# Designing a nanobody against an ArsR/SmtB family transcription factor

The site on this target, an ArsR/SmtB family transcription factor from an unclassified Roseibium, is largely polar. Its helices and loops present arginines, amides and exposed backbone among a few mostly small nonpolar side chains, so a binder must make up for the hydrogen bonds to water that it displaces.

Target sequence: MDRAFHALGDGTRREIISMLARSGAQSANQLRAPFNVAQPTISKHLKVLETAGLVRREVAGRVHLFHLETAPLQQAEDWIASHRSFWEGTLRRLDQFVGATDPEDGTS

Starting nanobody: QVQLVESGGGLVRTGGSLRLSCAASGSDLSDALFKWYRQAPGLQREWIATILNKRYPKYASSVEGRFTGSRENEETVYLYLNNLEPEDTAVYYCEVSLEDTPDSYWGQGTQVTVSS

Modelled complex:
């Protein structure tokens, strides 16, 4: 999970993920082509994404194809959602508690 | 190992034209991605064109409509510079990227000078 959040913290890496989601598997040069300045290089970004499990490399001869892997994204989404649900649940419990004392508020 | 040689630079008058070439050697270049850059004195290197294959040339807005990139074959790309202006004066560089290596390769550059 820490690797997935770290990998998603960079705008270039998020754009690479978007490219793969939009177009399917792409080669390193297909992913490099739209970027005007490669600092750090796209290859370093792909390594971070691969280490985080967000992309998978397929070797097809001399060409390396990169595939999007969604499992770590789902884990990150689930973590975010569970924390949002916790806060929403806490607010509902507080609201129900205030509502449960509503007869007391109604006599006020 | 890839070696690149840019050529075709020179002195031209405003409104003139040049053809730059980038010849790459030393590896299989069938899947190579070529990019053109330029660097004017005292400025940062500026991207100007990307050539992956004949279907997908892209250009910086500063040169679009005036510059045309083409891929002659797997080892050679051209950049046609038309309607040159003094602001186009710079050293022009070619970069090549290969599918199977993280590194990119650069040539020595070719000087383009546009006089008034």

Every structure, gain, loss and tie described here is a computational estimate, not a measurement. Numbering is sequential along each chain and follows no antibody scheme. All mutations are in the binder, and the reference is the best design so far.

## 1. Position 28

Here's my read on proline in place of Asp28: a predicted gain in affinity. This CDR1 aspartate forms a salt bridge with target Arg62, whereas proline only rests against it. Binder Asp31 also loses its bridge to Arg62, while binder Tyr56 gains contact with target Ala33. Proline may favor a loop shape worth more than those charge pairs. It is carried forward.

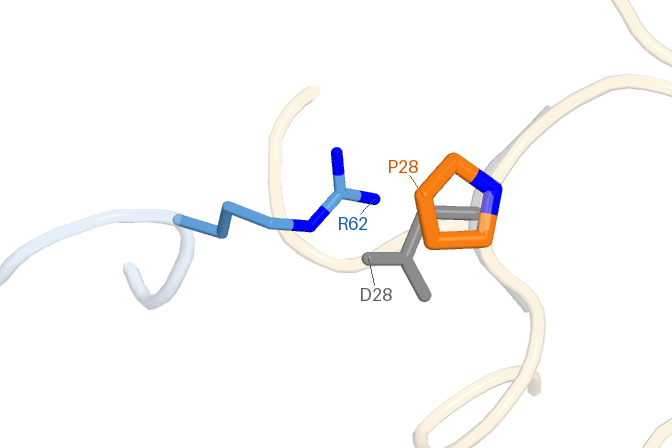
Proline in place of Asp28 beside target Arg62, with the old side chain gray, the new one orange and target residues blue. These views use one predicted model apiece and draw its polar contacts as dashes; the text goes by what most predictions agree on, which may be fewer bonds.

## 2. Position 56

Judged against the reference, glycine in place of Tyr56 confers greatly diminished predicted binding. The CDR2 tyrosine lies against target Ala33, and the variant has no reliable pose. Removing the ring probably uncovers a useful nonpolar patch and may loosen the loop. Tyr56 stays.

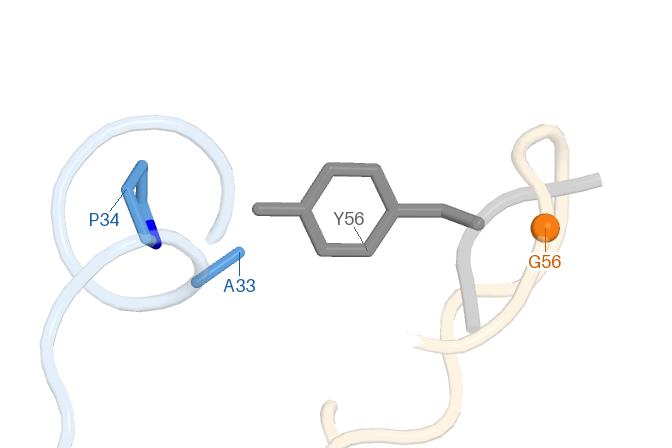
Glycine in place of Tyr56, laid onto the reference pose near target Ala33 and Pro34.

## 3. Position 95

Versus the reference, the variant with histidine in place of Glu95 is predicted to bind far more weakly. This CDR3 glutamate only grazes target Gln39, yet the variant cannot be placed with confidence. So slight a contact does not explain the loss. Glu95 is kept.

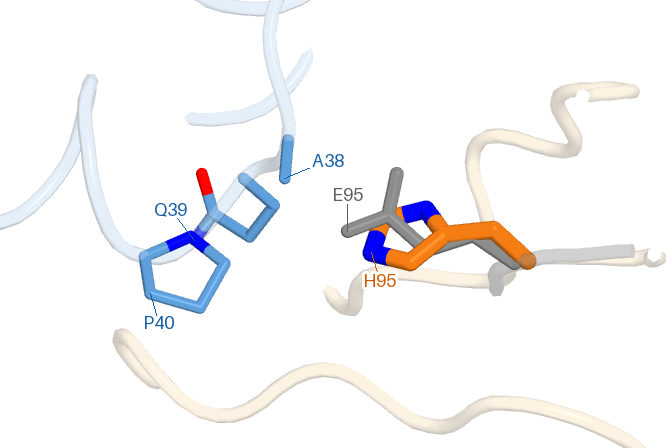
Histidine in place of Glu95, laid onto the reference pose near target Ala38, Gln39 and Pro40.

## 4. Positions 28 and 100

My read on asparagine in place of Pro28, with glycine in place of Asp100, is a predicted loss in affinity. Both original residues touch target Arg62, and Asp100 in CDR3 adds a salt bridge. The variant's pose is uncertain. Either mutation could make its loop more flexible, and neither is kept.

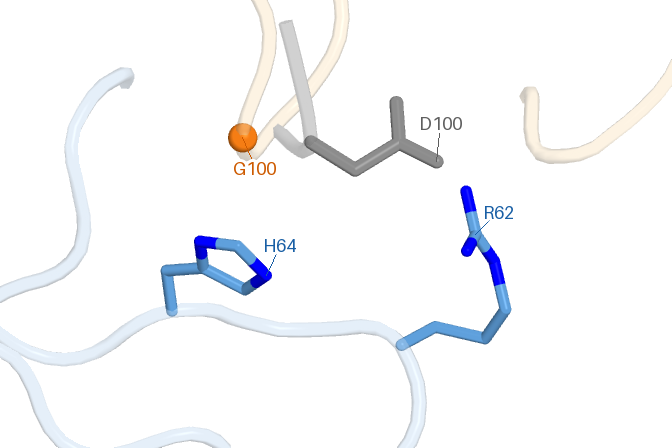
Glycine in place of Asp100, with target Arg62 and His64.

## 5. Positions 28 and 100

Isoleucine in place of Pro28, with lysine in place of Asp100, confers much poorer modelled binding than the reference. No dependable pose emerges. Lysine puts a positive charge where aspartate pairs with target Arg62, so repulsion is plausible, but its effect cannot be separated from losing the proline. The reference stands.

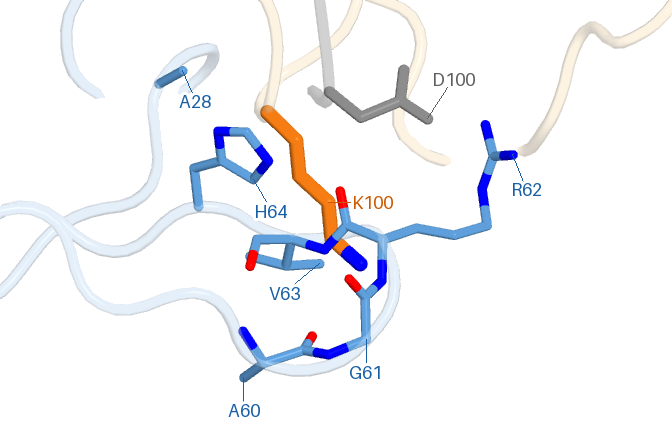
Lysine in place of Asp100, laid onto the reference pose near target Arg62, Val63 and His64.

## 6. Positions 35 and 50

The variant with tryptophan in place of Lys35 and arginine in place of Thr50 is expected to bind far more weakly than the reference. Lys35 in CDR1 donates hydrogen bonds to the backbone of target Arg32, Phe35 and Val37, while Thr50 in CDR2 meets target Ala33. The variant has no convincing pose, perhaps because its larger side chains crowd this area. Both mutations are dropped.

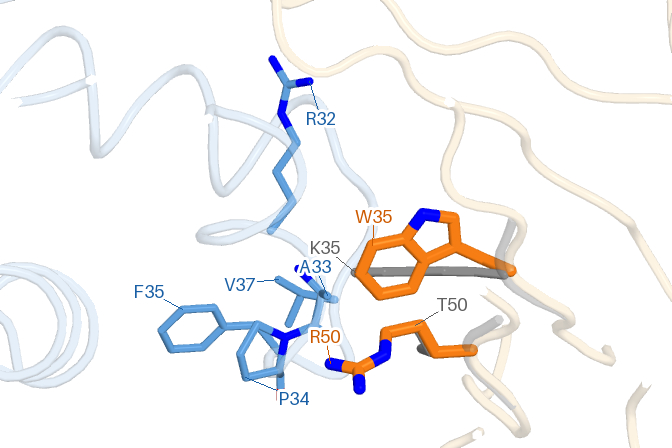
Tryptophan in place of Lys35 and arginine in place of Thr50, laid onto the reference pose near target Arg32, Ala33, Phe35 and Val37.

## 7. Position 97

I read glycine in place of Ser97 as a computed gain in affinity. This CDR3 position hydrogen bonds to target Asn29 through its backbone, so the bond survives removal of the side chain. Binder Glu95 gains contact with target Ala38, suggesting that glycine lets the loop settle closer. Gly97 joins Pro28 in the reference.

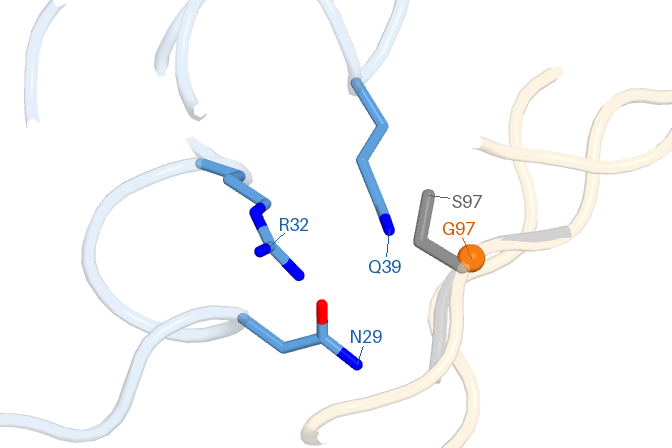
Glycine in place of Ser97, with target Asn29, Arg32 and Gln39.

## 8. Positions 52 and 102

Judged against the reference, isoleucine in place of Leu52 with leucine in place of Pro102 sharply reduces predicted binding. Leu52 in CDR2 only brushes target Ala33, while the backbone of Pro102 in CDR3 bonds to target Ser43. The variant cannot be positioned reliably. Proline may hold that backbone in shape, though either mutation could contribute. Neither is retained.

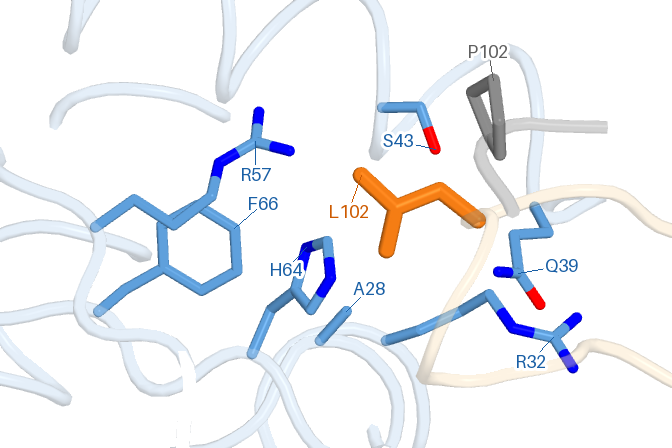
Leucine in place of Pro102, with target residues including Arg32, Gln39 and Ser43.

## 9. Positions 102 and 104

With arginine in place of both Pro102 and Ser104, the variant is predicted to be a much weaker binder than the reference. Pro102 bonds to target Ser43, and Ser104, also in CDR3, skims target Gln39 and Pro40. No clear pose remains. Two long cations may suit this arginine-bearing surface poorly, and both are discarded.

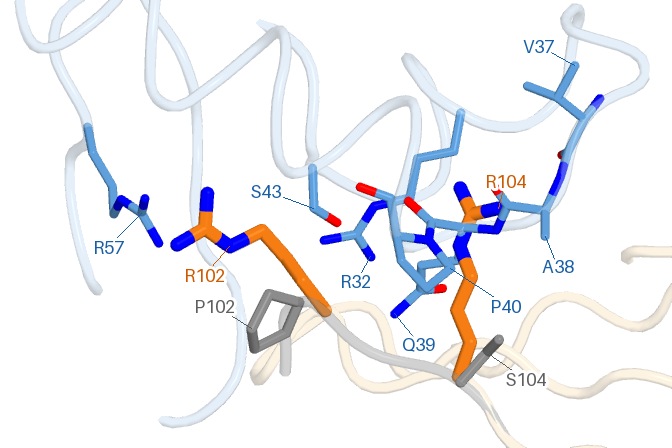
Arginine in place of Pro102 and Ser104, laid onto the reference pose near target Arg32, Gln39, Pro40 and Ser43.

## 10. Position 100

Here's my read on isoleucine in place of Asp100: a large predicted loss in affinity. Aspartate now lies against target Arg62 and His64. Isoleucine still touches Arg62, and its backbone bonds to both residues. Binder Tyr37 trades a hydrogen bond to the target Val37 backbone for contact with Ala38, and binder Glu99 gains contact with target Val63. These contacts do not readily explain the loss, though a nonpolar side chain may be costly in such polar surroundings. Asp100 stays.

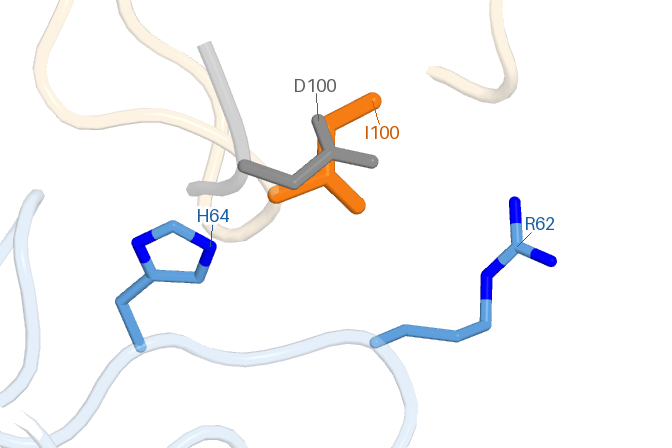
Isoleucine in place of Asp100, with target Arg62 and His64.

## 11. Position 52

Against the reference, isoleucine in place of Leu52 confers diminished predicted binding. Either residue only brushes target Ala33, but the pose shifts. Binder Lys35 and Tyr37 lose their bonds to the target Val37 backbone, and binder Thr50 leaves target Ala33. New packing elsewhere, on target Ala33, Ala38 and Val63, apparently fails to compensate. Branching nearer the backbone may alter how CDR2 sits. Leu52 is kept.

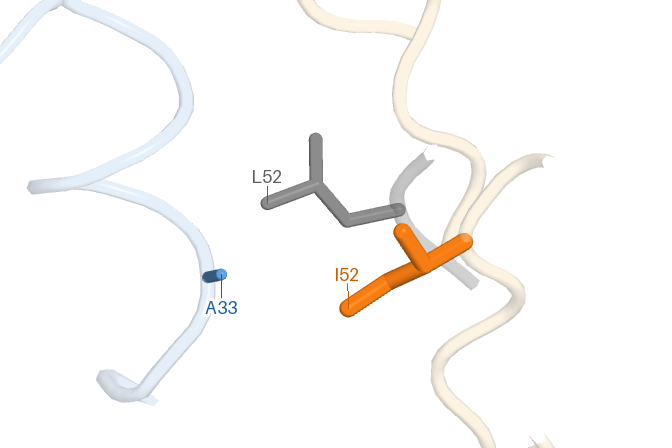
Isoleucine in place of Leu52, with target Ala33.

## 12. Position 100

Versus the reference, the variant with asparagine in place of Asp100 is predicted to bind about equally well. It keeps contact with target His64 and loses it with Arg62. Taken with trial 10, this suggests that compact shape and polarity matter more here than charge. The reference keeps Asp100.

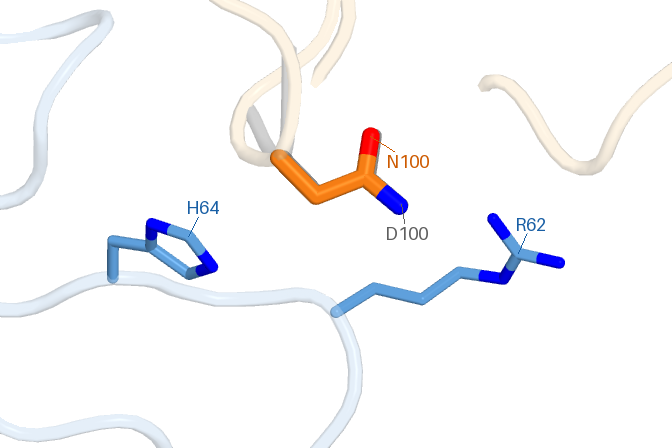
Asparagine in place of Asp100, with target Arg62 and His64.

## 13. Positions 50 and 99

My read on tyrosine in place of Thr50, with glutamine in place of Glu99, is a steep fall in computed affinity. Thr50 touches target Ala33, while Glu99 in CDR3 bonds to target Ser27 and the backbone of Ala28 and Asn29. The variant lacks a trustworthy pose. Added bulk, lost charge or both could be responsible, and the reference stands.

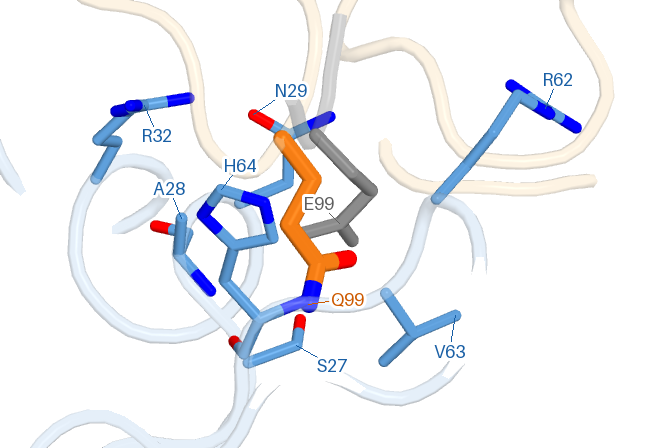
Glutamine in place of Glu99, laid onto the reference pose near target Ser27, Ala28 and Asn29.

## 14. Positions 28 and 95

Judged against the reference, methionine in place of Pro28 with phenylalanine in place of Glu95 greatly weakens modelled binding. Pro28 now only grazes target Arg62, while Glu95 lies against target Ala38 and Gln39 and bonds to the latter's backbone. The variant's placement is unresolved. A phenyl ring cannot accept that bond, although losing proline may also matter. Neither mutation is kept.

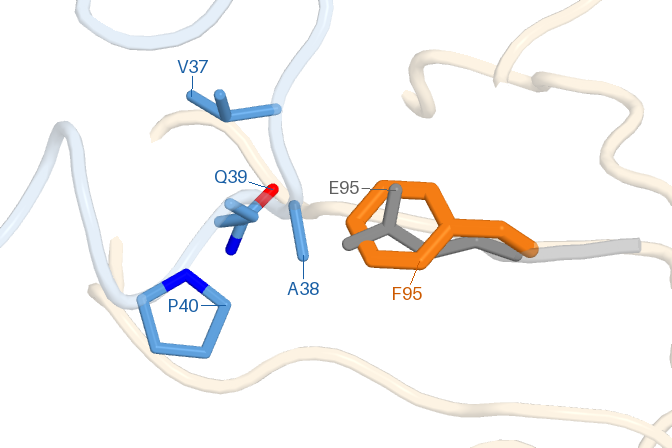
Phenylalanine in place of Glu95, laid onto the reference pose near target Ala38, Gln39 and Pro40.

## 15. Position 99

The variant with glutamine in place of Glu99 alone is expected to bind far more weakly than the reference. Glutamate accepts backbone hydrogen bonds from target Ala28 and Asn29 at the start of a helix, where exposed NH groups favor a negative charge. Glutamine is similar in size but neutral and yields no reliable pose, so the charge probably matters. This mutation could account for trial 13 by itself, and it is dropped.

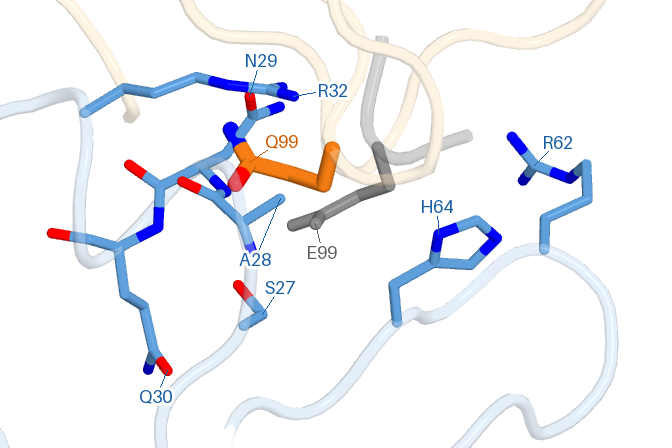
Glutamine in place of Glu99, laid onto the reference pose near target Ser27, Ala28, Asn29 and Gln30.

## 16. Position 35

I read methionine in place of Lys35 as a large predicted loss in affinity. Lysine bonds to the carbonyls of target Arg32, Phe35 and Val37, where the same helix ends in a loop. Methionine has similar reach but no donor group, and the pose becomes uncertain. The ammonium group seems important, so trial 6 need not reflect crowding alone. Lys35 stays.

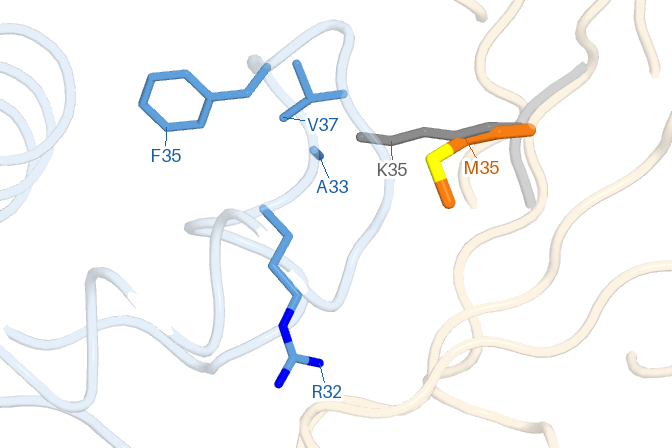
Methionine in place of Lys35, laid onto the reference pose near target Arg32, Phe35 and Val37.

## 17. Position 104

Compared with the reference, asparagine in place of Ser104 confers much lower predicted affinity. Serine scarcely reaches target Gln39 and Pro40, and the variant has no dependable pose. Space may be tight, but the contacts leave the result unexplained. Ser104 is retained.

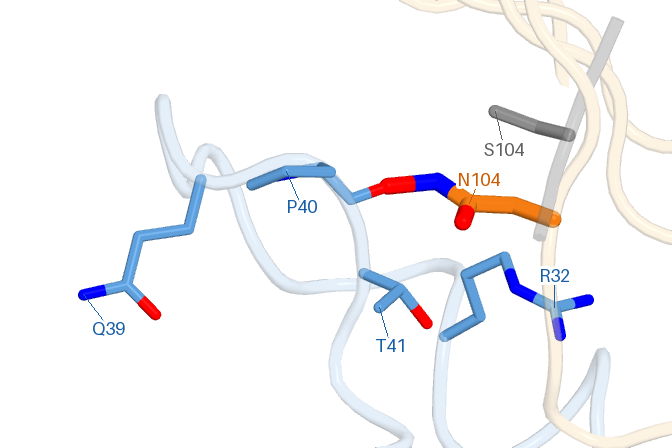
Asparagine in place of Ser104, with target Arg32, Gln39, Pro40 and Thr41.

## 18. Positions 99 and 101

Versus the reference, the variant with aspartate in place of Glu99 and lysine in place of Thr101 is predicted to be the stronger binder. The shorter acid keeps the bonds to target Ser27, Ala28 and Asn29, adds one to the His64 backbone, and gains packing against Ala28 and Val63. Lys101 in CDR3 preserves threonine's backbone bond to target Arg32. Binder Pro28 and Leu52 also settle against target Arg62 and Gln30, respectively. Neither mutation is tested alone, so the credit belongs to the pair, and both are carried forward.

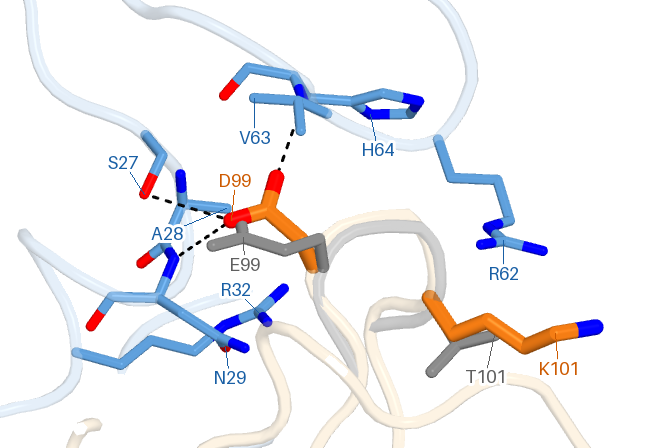
Aspartate in place of Glu99 and lysine in place of Thr101, with target residues including Ser27, Asn29, Arg32 and His64.

## The resulting design

The best design overall carries Pro28, Gly97, Asp99 and Lys101. It is predicted to bind far better than the starting nanobody, with moderate confidence in the modelled interface.

Final sequence: QVQLVESGGGLVRTGGSLRLSCAASGSPLSDALFKWYRQAPGLQREWIATILNKRYPKYASSVEGRFTGSRENEETVYLYLNNLEPEDTAVYYCEVGLDDKPDSYWGQGTQVTVSS

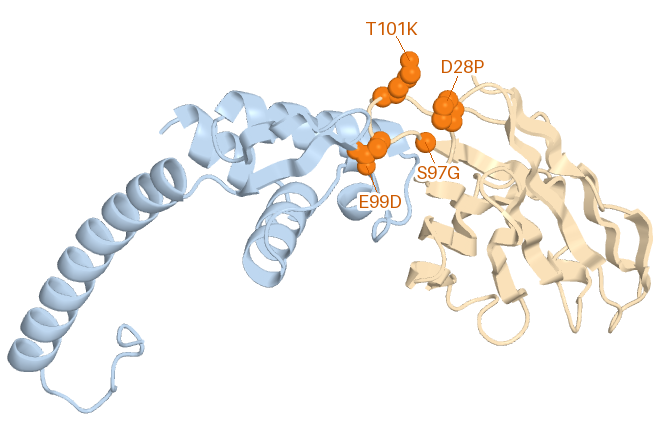
The whole final complex, with the target pale blue, the binder pale orange and side chains that differ from the start as orange spheres.

## What this target wants

The predictions favor charged side chains that meet exposed target backbone. On the binder, that means an acid at 99 facing the start of a short helix, lysine at 35 facing the carbonyls at its other end, and glutamate at 95 beside target Gln39. Binder Tyr56 adds aromatic cover over target Ala33 and Pro34.

Around these anchors, the favored binder residues are proline at 28, glycine at 97, leucine at 52, serine at 104, and aspartate or asparagine at 100. Support for Thr50, Lys101 and Pro102 comes only from paired mutations.

The predictions argue against neutralizing binder position 35 or 99, stripping the ring from 56, putting a ring at 95, or making 100 hydrophobic. Even conservative mutations at 52 and 104 lower predicted affinity, so a light contact does not mean that a position is free to change.